Side-chain replacements in an antibody Fv against a Fis family regulator

The starting design was an antibody Fv modelled against a largely helical face of a Fis family transcriptional regulator from Alteromonadales. Binding was never measured; all structures and outcomes were computational predictions.

Target: MTKTQKQRDKQIRAALTKACESIKDSVAGFSYLTHTVDLNNEANTLKVNCYFEDTIVLNNADSEIEHLKSIILSQLASIKLPIKPSHIVFFAN

Starting design: VH: QVQLVQSGAEVKKPGASVKVSCKASGYTSTKYFMNWVRQAPGQGLEWMGEIHFEFNLKYYDEKFQGRVTMTRDTSISTAYMELSRLRSDDTAVYYCARGDLGSGRSREYWGQGTTVTVSS VL: DIQMTQSPSFLSASVGDRVTITCRASQSVGNKLAWYQQKPEKAPKRLIYKASNLDSGVPSRFSGSGSGTEFTLTISSLQPEDFATYYCQQKELGSGTFGQGTKLEIK

Backbone model:
Amino acid sequence: MTKTQKQRDKQIRAALTKACESIKDSVAGFSYLTHTVDLNNEANTLKVNCYFEDTIVLNNADSEIEHLKSIILSQLASIKLPIKPSHIVFFAN
Amino acid sequence: QVQLVQSGAEVKKPGASVKVSCKASGYTSTKYFMNWVRQAPGQGLEWMGEIHFEFNLKYYDEKFQGRVTMTRDTSISTAYMELSRLRSDDTAVYYCARGDLGSGRSREYWGQGTTVTVSS
Amino acid sequence: DIQMTQSPSFLSASVGDRVTITCRASQSVGNKLAWYQQKPEKAPKRLIYKASNLDSGVPSRFSGSGSGTEFTLTISSLQPEDFATYYCQQKELGSGTFGQGTKLEIK
Repeated sequence: MTKTQKQRDKQIRAALTKACESIKDSVAGFSYLTHTVDLNNEANTLKVNCYFEDTIVLNNADSEIEHLKSIILSQLASIKLPIKPSHIVFFAN
Repeated sequence: QVQLVQSGAEVKKPGASVKVSCKASGYTSTKYFMNWVRQAPGQGLEWMGEIHFEFNLKYYDEKFQGRVTMTRDTSISTAYMELSRLRSDDTAVYYCARGDLGSGRSREYWGQGTTVTVSS
Repeated sequence: DIQMTQSPSFLSASVGDRVTITCRASQSVGNKLAWYQQKPEKAPKRLIYKASNLDSGVPSRFSGSGSGTEFTLTISSLQPEDFATYYCQQKELGSGTFGQGTKLEIK
């Protein structure tokens, strides 16, 4: 990775870390998130996978899912990385 | 209960712009999307877009990209929809609606509608 | 863009009849489908969300089914107050396409 790519990678990780902390404060039983990205085509390739502890917790959070996506979208927008909401998906472990 | 009250009817000439307001009252959170939907006389419902009241995230239907601007003022609990370069086929009732954030558990609230007439 | 096509466009039925309205999506929308009722000069009212969940205060004679690309709204025993136009809507964050509507006349 170039120096510029390393800095951008750090920005993406920092934004998603802040989003993860906010999600954990918003709902019980959120576990973690992961991402994949091609730094040469960020907006089209960034994918965020979010994990709840189990199916019961995920079902209980169902009414909050779009708000939780909005937290992630807002953090990414703050670093000039707007993505489609469909790039964010929620799972149960 | 949440109530959505929209601004009054408007008559505009082709080429002008219109800005419709939608004020929320009652118990309210800022963690919601306000949707805008229009209906031309005798026609079906047409989704225009949505704005997140807290985060100012905006999504517009492709048909309205470039002509619609959605804004909000959190201090007065009011959302706005502005449509520019009006033409006669923009004559419609314009609704604001809150709820159904994809989950459907929260109640859905609709404004009373704002009639916009575009005539030469 | 997702297109939503309803059928029929018009439907005439008697009180007590079972009525079925269908909605087809141009691509899979999972369960992200709502049904609305609209009476003349009134704002729409949501009946069904996420394809099959009945909204609060909606009579149990209304039901929804389907997933993916094909969805059905059913009224099991038509009542006089069910005279209205019905719309399906695909709704997800950033998208909200309505079907063209089905006008239900009671005779």

With each chain numbered sequentially, heavy-chain Lys31 lay against target His67, and heavy-chain Phe55 and Leu57 together covered target His67, Ser70, Ile71, Leu73 and Ser74. Heavy-chain Tyr59 and light-chain Leu93 met target Pro85, the leucine also reaching target Lys69. Light-chain Lys50 formed a salt bridge with target Asp62.

Design 1. Heavy-chain Arg105Thr replaced a CDR-H3 arginine that grazed target Ser63. When it was introduced, predicted binding held steady, and the starting design was retained. Threonine made no lasting contact, although heavy-chain Gly102 gained a backbone hydrogen bond with target Ser63. The arginine appeared dispensable.

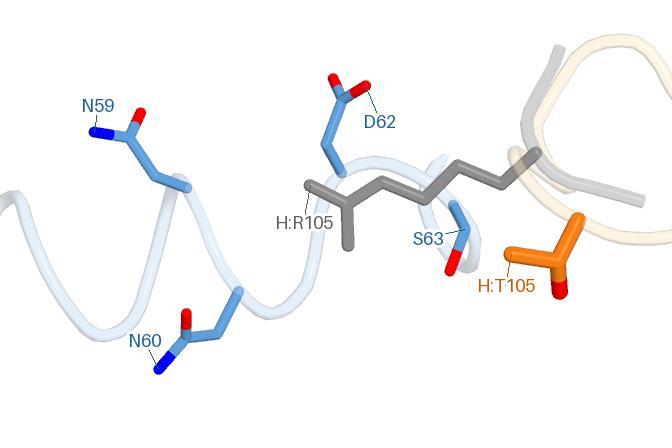
Heavy-chain Arg105Thr near target Asp62 and Ser63, with the old side chain gray, the new one orange and target residues blue. Each close-up shows one of several predicted models, with close polar atoms joined by dashes; the text follows the consensus of the predictions, so the two can differ.

Design 2. Heavy-chain Leu57Ile altered a CDR-H2 residue resting on target Ser70 and Leu73. The variant was predicted to bind far worse and could not be placed reliably. Isoleucine branches nearer the backbone, which may have spoiled the fit against the helix.

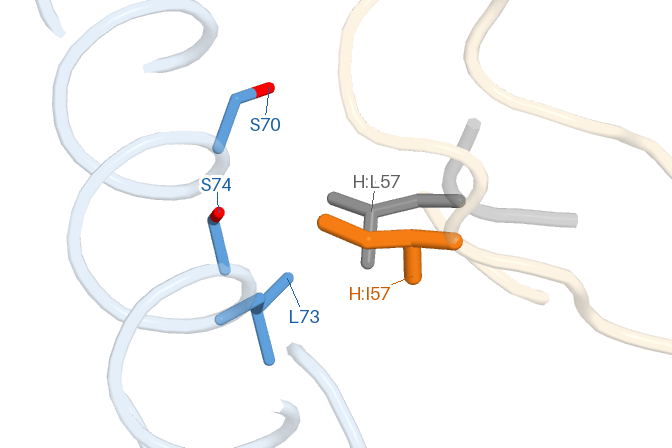
Heavy-chain Leu57Ile beside target Ser70, Leu73 and Ser74.

Design 3. Heavy-chain Tyr59Val removed the CDR-H2 ring that touched target Pro85. Prediction placed it far below the starting design, with no dependable pose. Aromatic rings stack well against proline, and valine probably lacked the necessary reach and flat face.

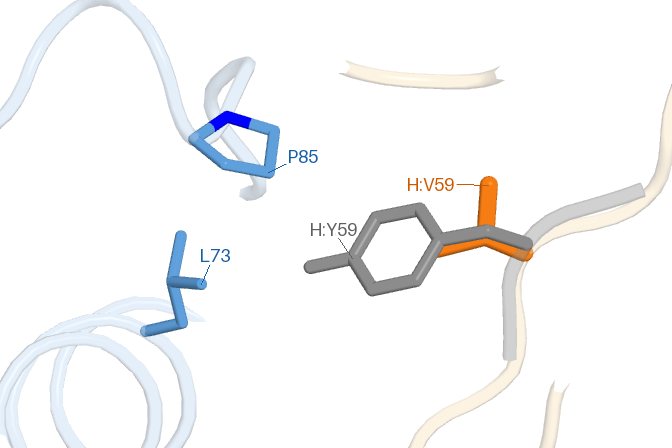
Heavy-chain Tyr59Val overlaid on the earlier pose, near target Leu73 and Pro85.

Design 4. Heavy-chain Ser103Lys lengthened a CDR-H3 residue that had no stable target contact. The variant showed reduced predicted binding, and its placement was uncertain. Despite nearby target acids, the loop may have accommodated a long side chain poorly.

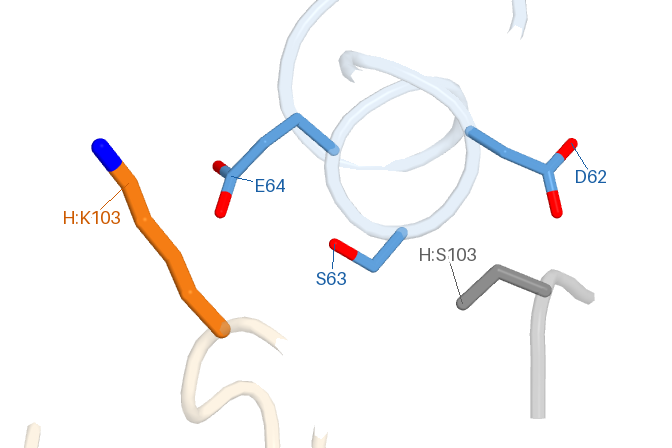
Heavy-chain Ser103Lys overlaid on the earlier pose, near target Asp62, Ser63 and Glu64.

Design 5. Heavy-chain Leu101Thr put a smaller, polar residue at a CDR-H3 position without persistent target contact. The computed result was a large loss relative to the starting design, leaving no trustworthy pose. Contacts did not explain this; leucine possibly supported the loop's shape.

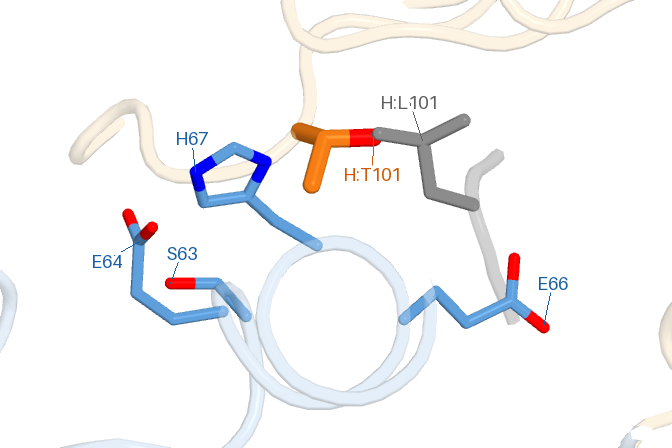
Heavy-chain Leu101Thr overlaid on the earlier pose, near target Glu66 and His67.

Design 6. Heavy-chain Tyr59Ile exchanged the ring against target Pro85 for a branched aliphatic group. With this replacement, predicted binding declined sharply, and no convincing arrangement emerged. Hydrophobicity alone seemed insufficient here.

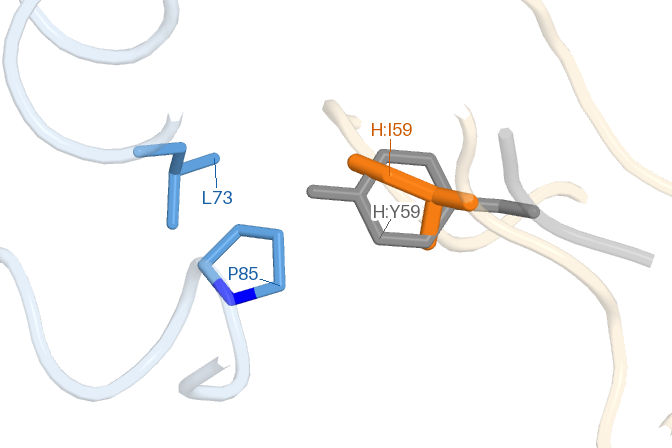
Heavy-chain Tyr59Ile beside target Leu73 and Pro85.

Design 7. Heavy-chain Lys31Asn shortened and neutralized the CDR-H1 residue lying on target His67. The variant was expected to bind far worse, and its pose was unresolved. Lysine's reach, its charge or both probably mattered.

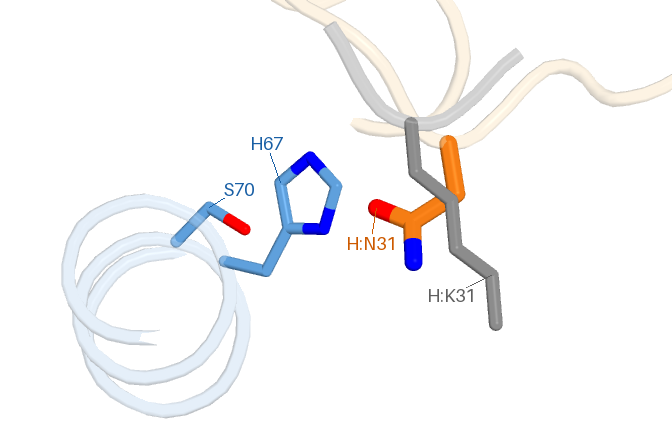
Heavy-chain Lys31Asn beside target His67 and Ser70.

Design 8. Heavy-chain Leu101Arg introduced a charge where the CDR-H3 leucine had no regular target partner. Modelling placed it below the starting design, without a reliable pose. As with threonine, the loss suggested a preference for a nonpolar side chain.

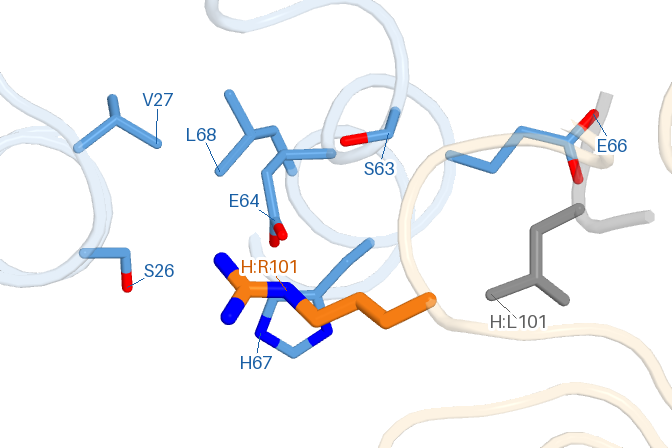
Heavy-chain Leu101Arg overlaid on the earlier pose, near target Glu64, Glu66 and His67.

Design 9. Heavy-chain Phe53Pro replaced a CDR-H2 ring that made no consistent target contact. The variant showed improved predicted binding and became the best design so far. Proline also stayed clear of the target, but heavy-chain Lys31 gained a salt bridge with target Glu64, while heavy-chain Glu50 came close to target Glu66, a potentially repulsive pairing. Proline restricts the backbone and may have helped indirectly by adjusting how the loops sat.

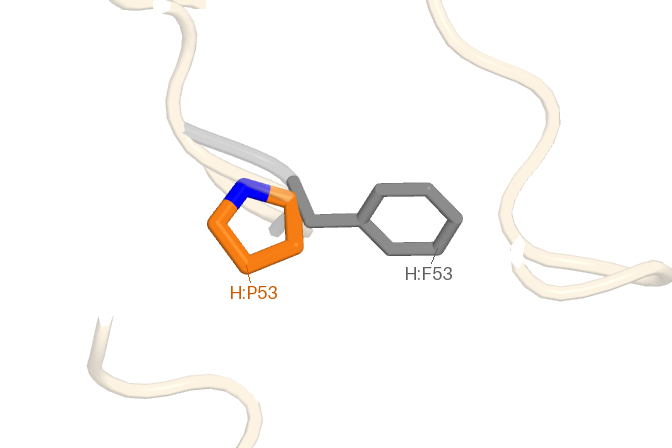
Heavy-chain Phe53Pro, with no target residue near enough to draw.

Design 10. Heavy-chain Tyr59Leu, made with Pro53 in place, replaced the ring touching target Pro85. The predicted result was a large loss against the best design so far, with no credible placement. Since leucine lacks the early branching of valine and isoleucine, the missing ring was the likelier common cause.

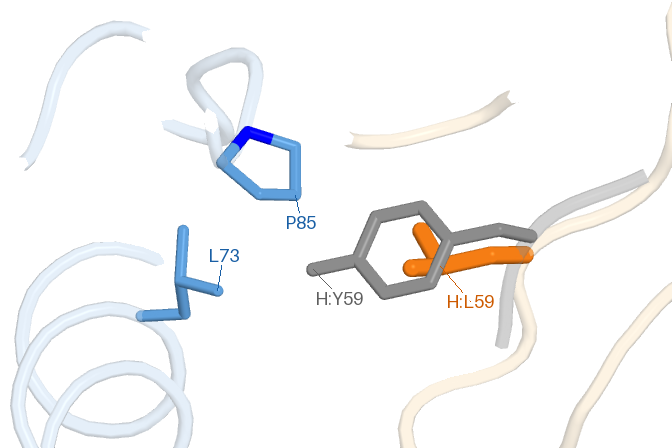
Heavy-chain Tyr59Leu overlaid on the earlier pose, near target Leu73 and Pro85.

Design 11. Light-chain Ser52Asn changed a CDR-L2 residue without sustained target contact. When it was added, modelled binding stayed about level, and it was not carried forward. Asparagine likewise found no partner, consistent with a position outside the interface.

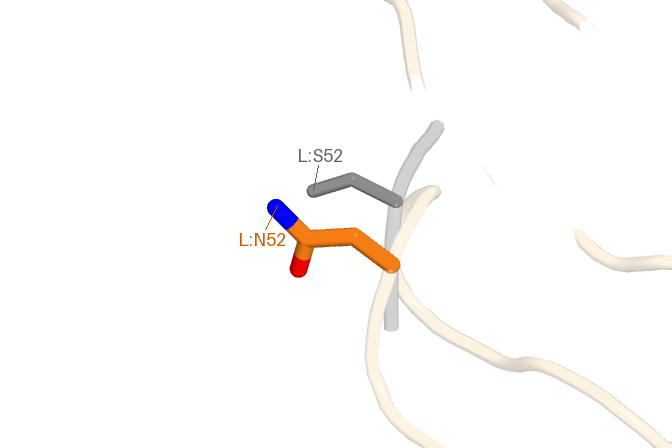
Light-chain Ser52Asn, with no target residue near enough to draw.

Design 12. Light-chain Lys91Asn removed a CDR-L3 charge that had no enduring target contact. The variant was predicted to bind far worse than the best design so far, and its orientation was uncertain. No direct contact accounted for this, though lysine may have supported neighbouring loops or complemented the target's acidic patch from a distance.

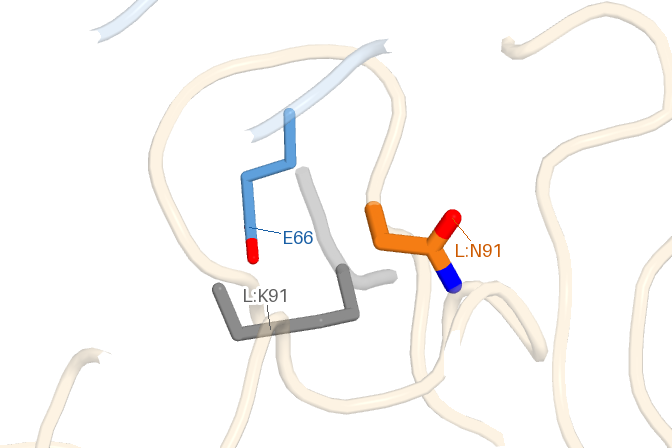
Light-chain Lys91Asn overlaid on the earlier pose, near target Glu66.

Design 13. Heavy-chain Tyr59Val again removed the ring on target Pro85, now alongside heavy-chain Pro53. Prediction put it far below the best design so far, with no settled pose. The new proline had apparently not relaxed the need for tyrosine.

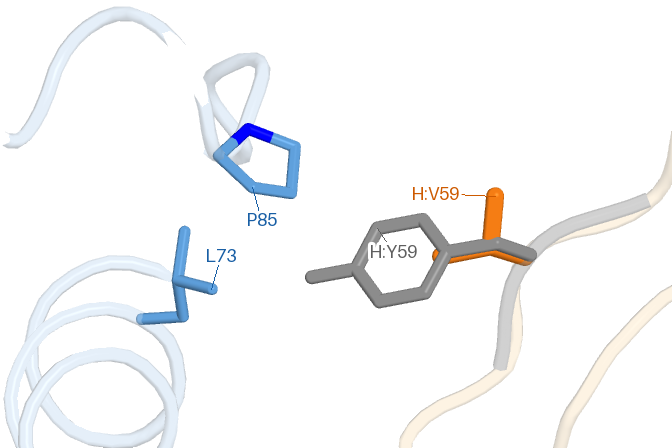
Heavy-chain Tyr59Val overlaid on the earlier pose, beside target Leu73 and Pro85.

Design 14. Heavy-chain Gly99Arg added a long, positive side chain where a CDR-H3 glycine had no stable target contact. The variant showed stronger predicted binding and became the best design so far. Arginine formed a salt bridge with target Glu66, whose close approach to heavy-chain Glu50 disappeared. Heavy-chain Leu101 settled against target Glu66 and His67, and heavy-chain Ser103 gained a backbone hydrogen bond to target Glu64, although heavy-chain Phe33 lost its packing against target Ser70. Exchanging repulsion for attraction probably drove the gain.

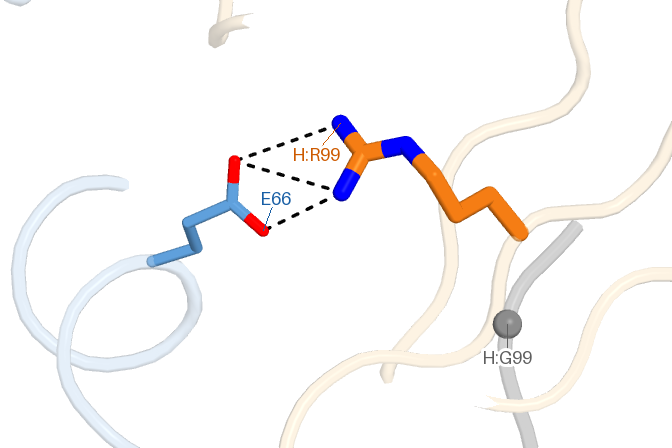
Heavy-chain Gly99Arg beside target Glu66.

Design 15. Heavy-chain Phe33Tyr added a hydroxyl to a CDR-H1 ring that now only brushed target Ser70. The computed result was a gain over the best design so far, and the replacement was kept. Tyrosine hydrogen-bonded to that serine, and heavy-chain Leu57 extended its contact to target Ser74. The hydroxyl likely supplied a polar partner while preserving the ring's bulk.

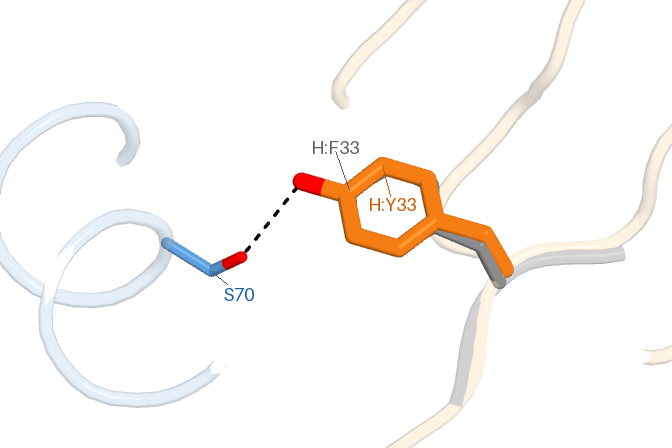
Heavy-chain Phe33Tyr beside target Ser70.

The best design overall combined heavy-chain Phe53Pro, Gly99Arg and Phe33Tyr. It was predicted to bind far better than the starting design, with moderate confidence in its modelled interface.

Final design: VH: QVQLVQSGAEVKKPGASVKVSCKASGYTSTKYYMNWVRQAPGQGLEWMGEIHPEFNLKYYDEKFQGRVTMTRDTSISTAYMELSRLRSDDTAVYYCARRDLGSGRSREYWGQGTTVTVSS VL: DIQMTQSPSFLSASVGDRVTITCRASQSVGNKLAWYQQKPEKAPKRLIYKASNLDSGVPSRFSGSGSGTEFTLTISSLQPEDFATYYCQQKELGSGTFGQGTKLEIK

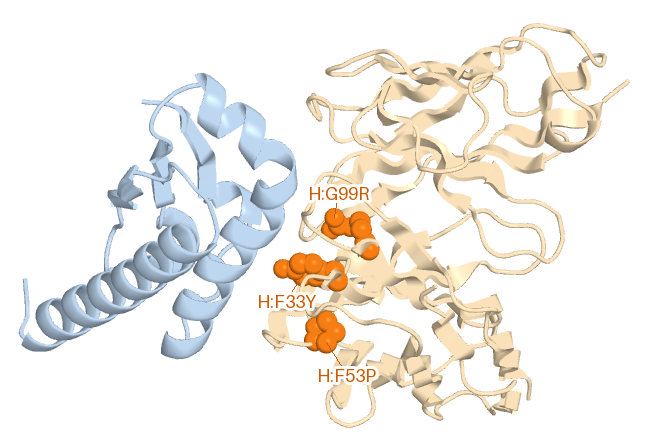
The final complex, with the target pale blue, the binder pale orange and the replaced side chains as orange spheres.

The predictions favored positive side chains facing the target's acids: light-chain Lys50 at Asp62, heavy-chain Lys31 at Glu64 and heavy-chain Arg99 at Glu66. On the heavy chain, the favored interface also used Tyr33 to hydrogen-bond with target Ser70, nonpolar Phe55, Leu57 and Leu101 along the helix, and aromatic Tyr59 against target Pro85, beside light-chain Leu93. Small residues at heavy-chain 102 to 104 made backbone hydrogen bonds with target Ser63 and Glu64, while heavy-chain Pro53 seemed to help indirectly. The predictions disfavored aliphatic replacements of heavy-chain Tyr59, isoleucine at heavy-chain 57, threonine at heavy-chain 101, and asparagine in place of heavy-chain Lys31 or light-chain Lys91. Added positive charge appeared to need precise placement, helping at heavy-chain 99 but hurting at 101 and 103.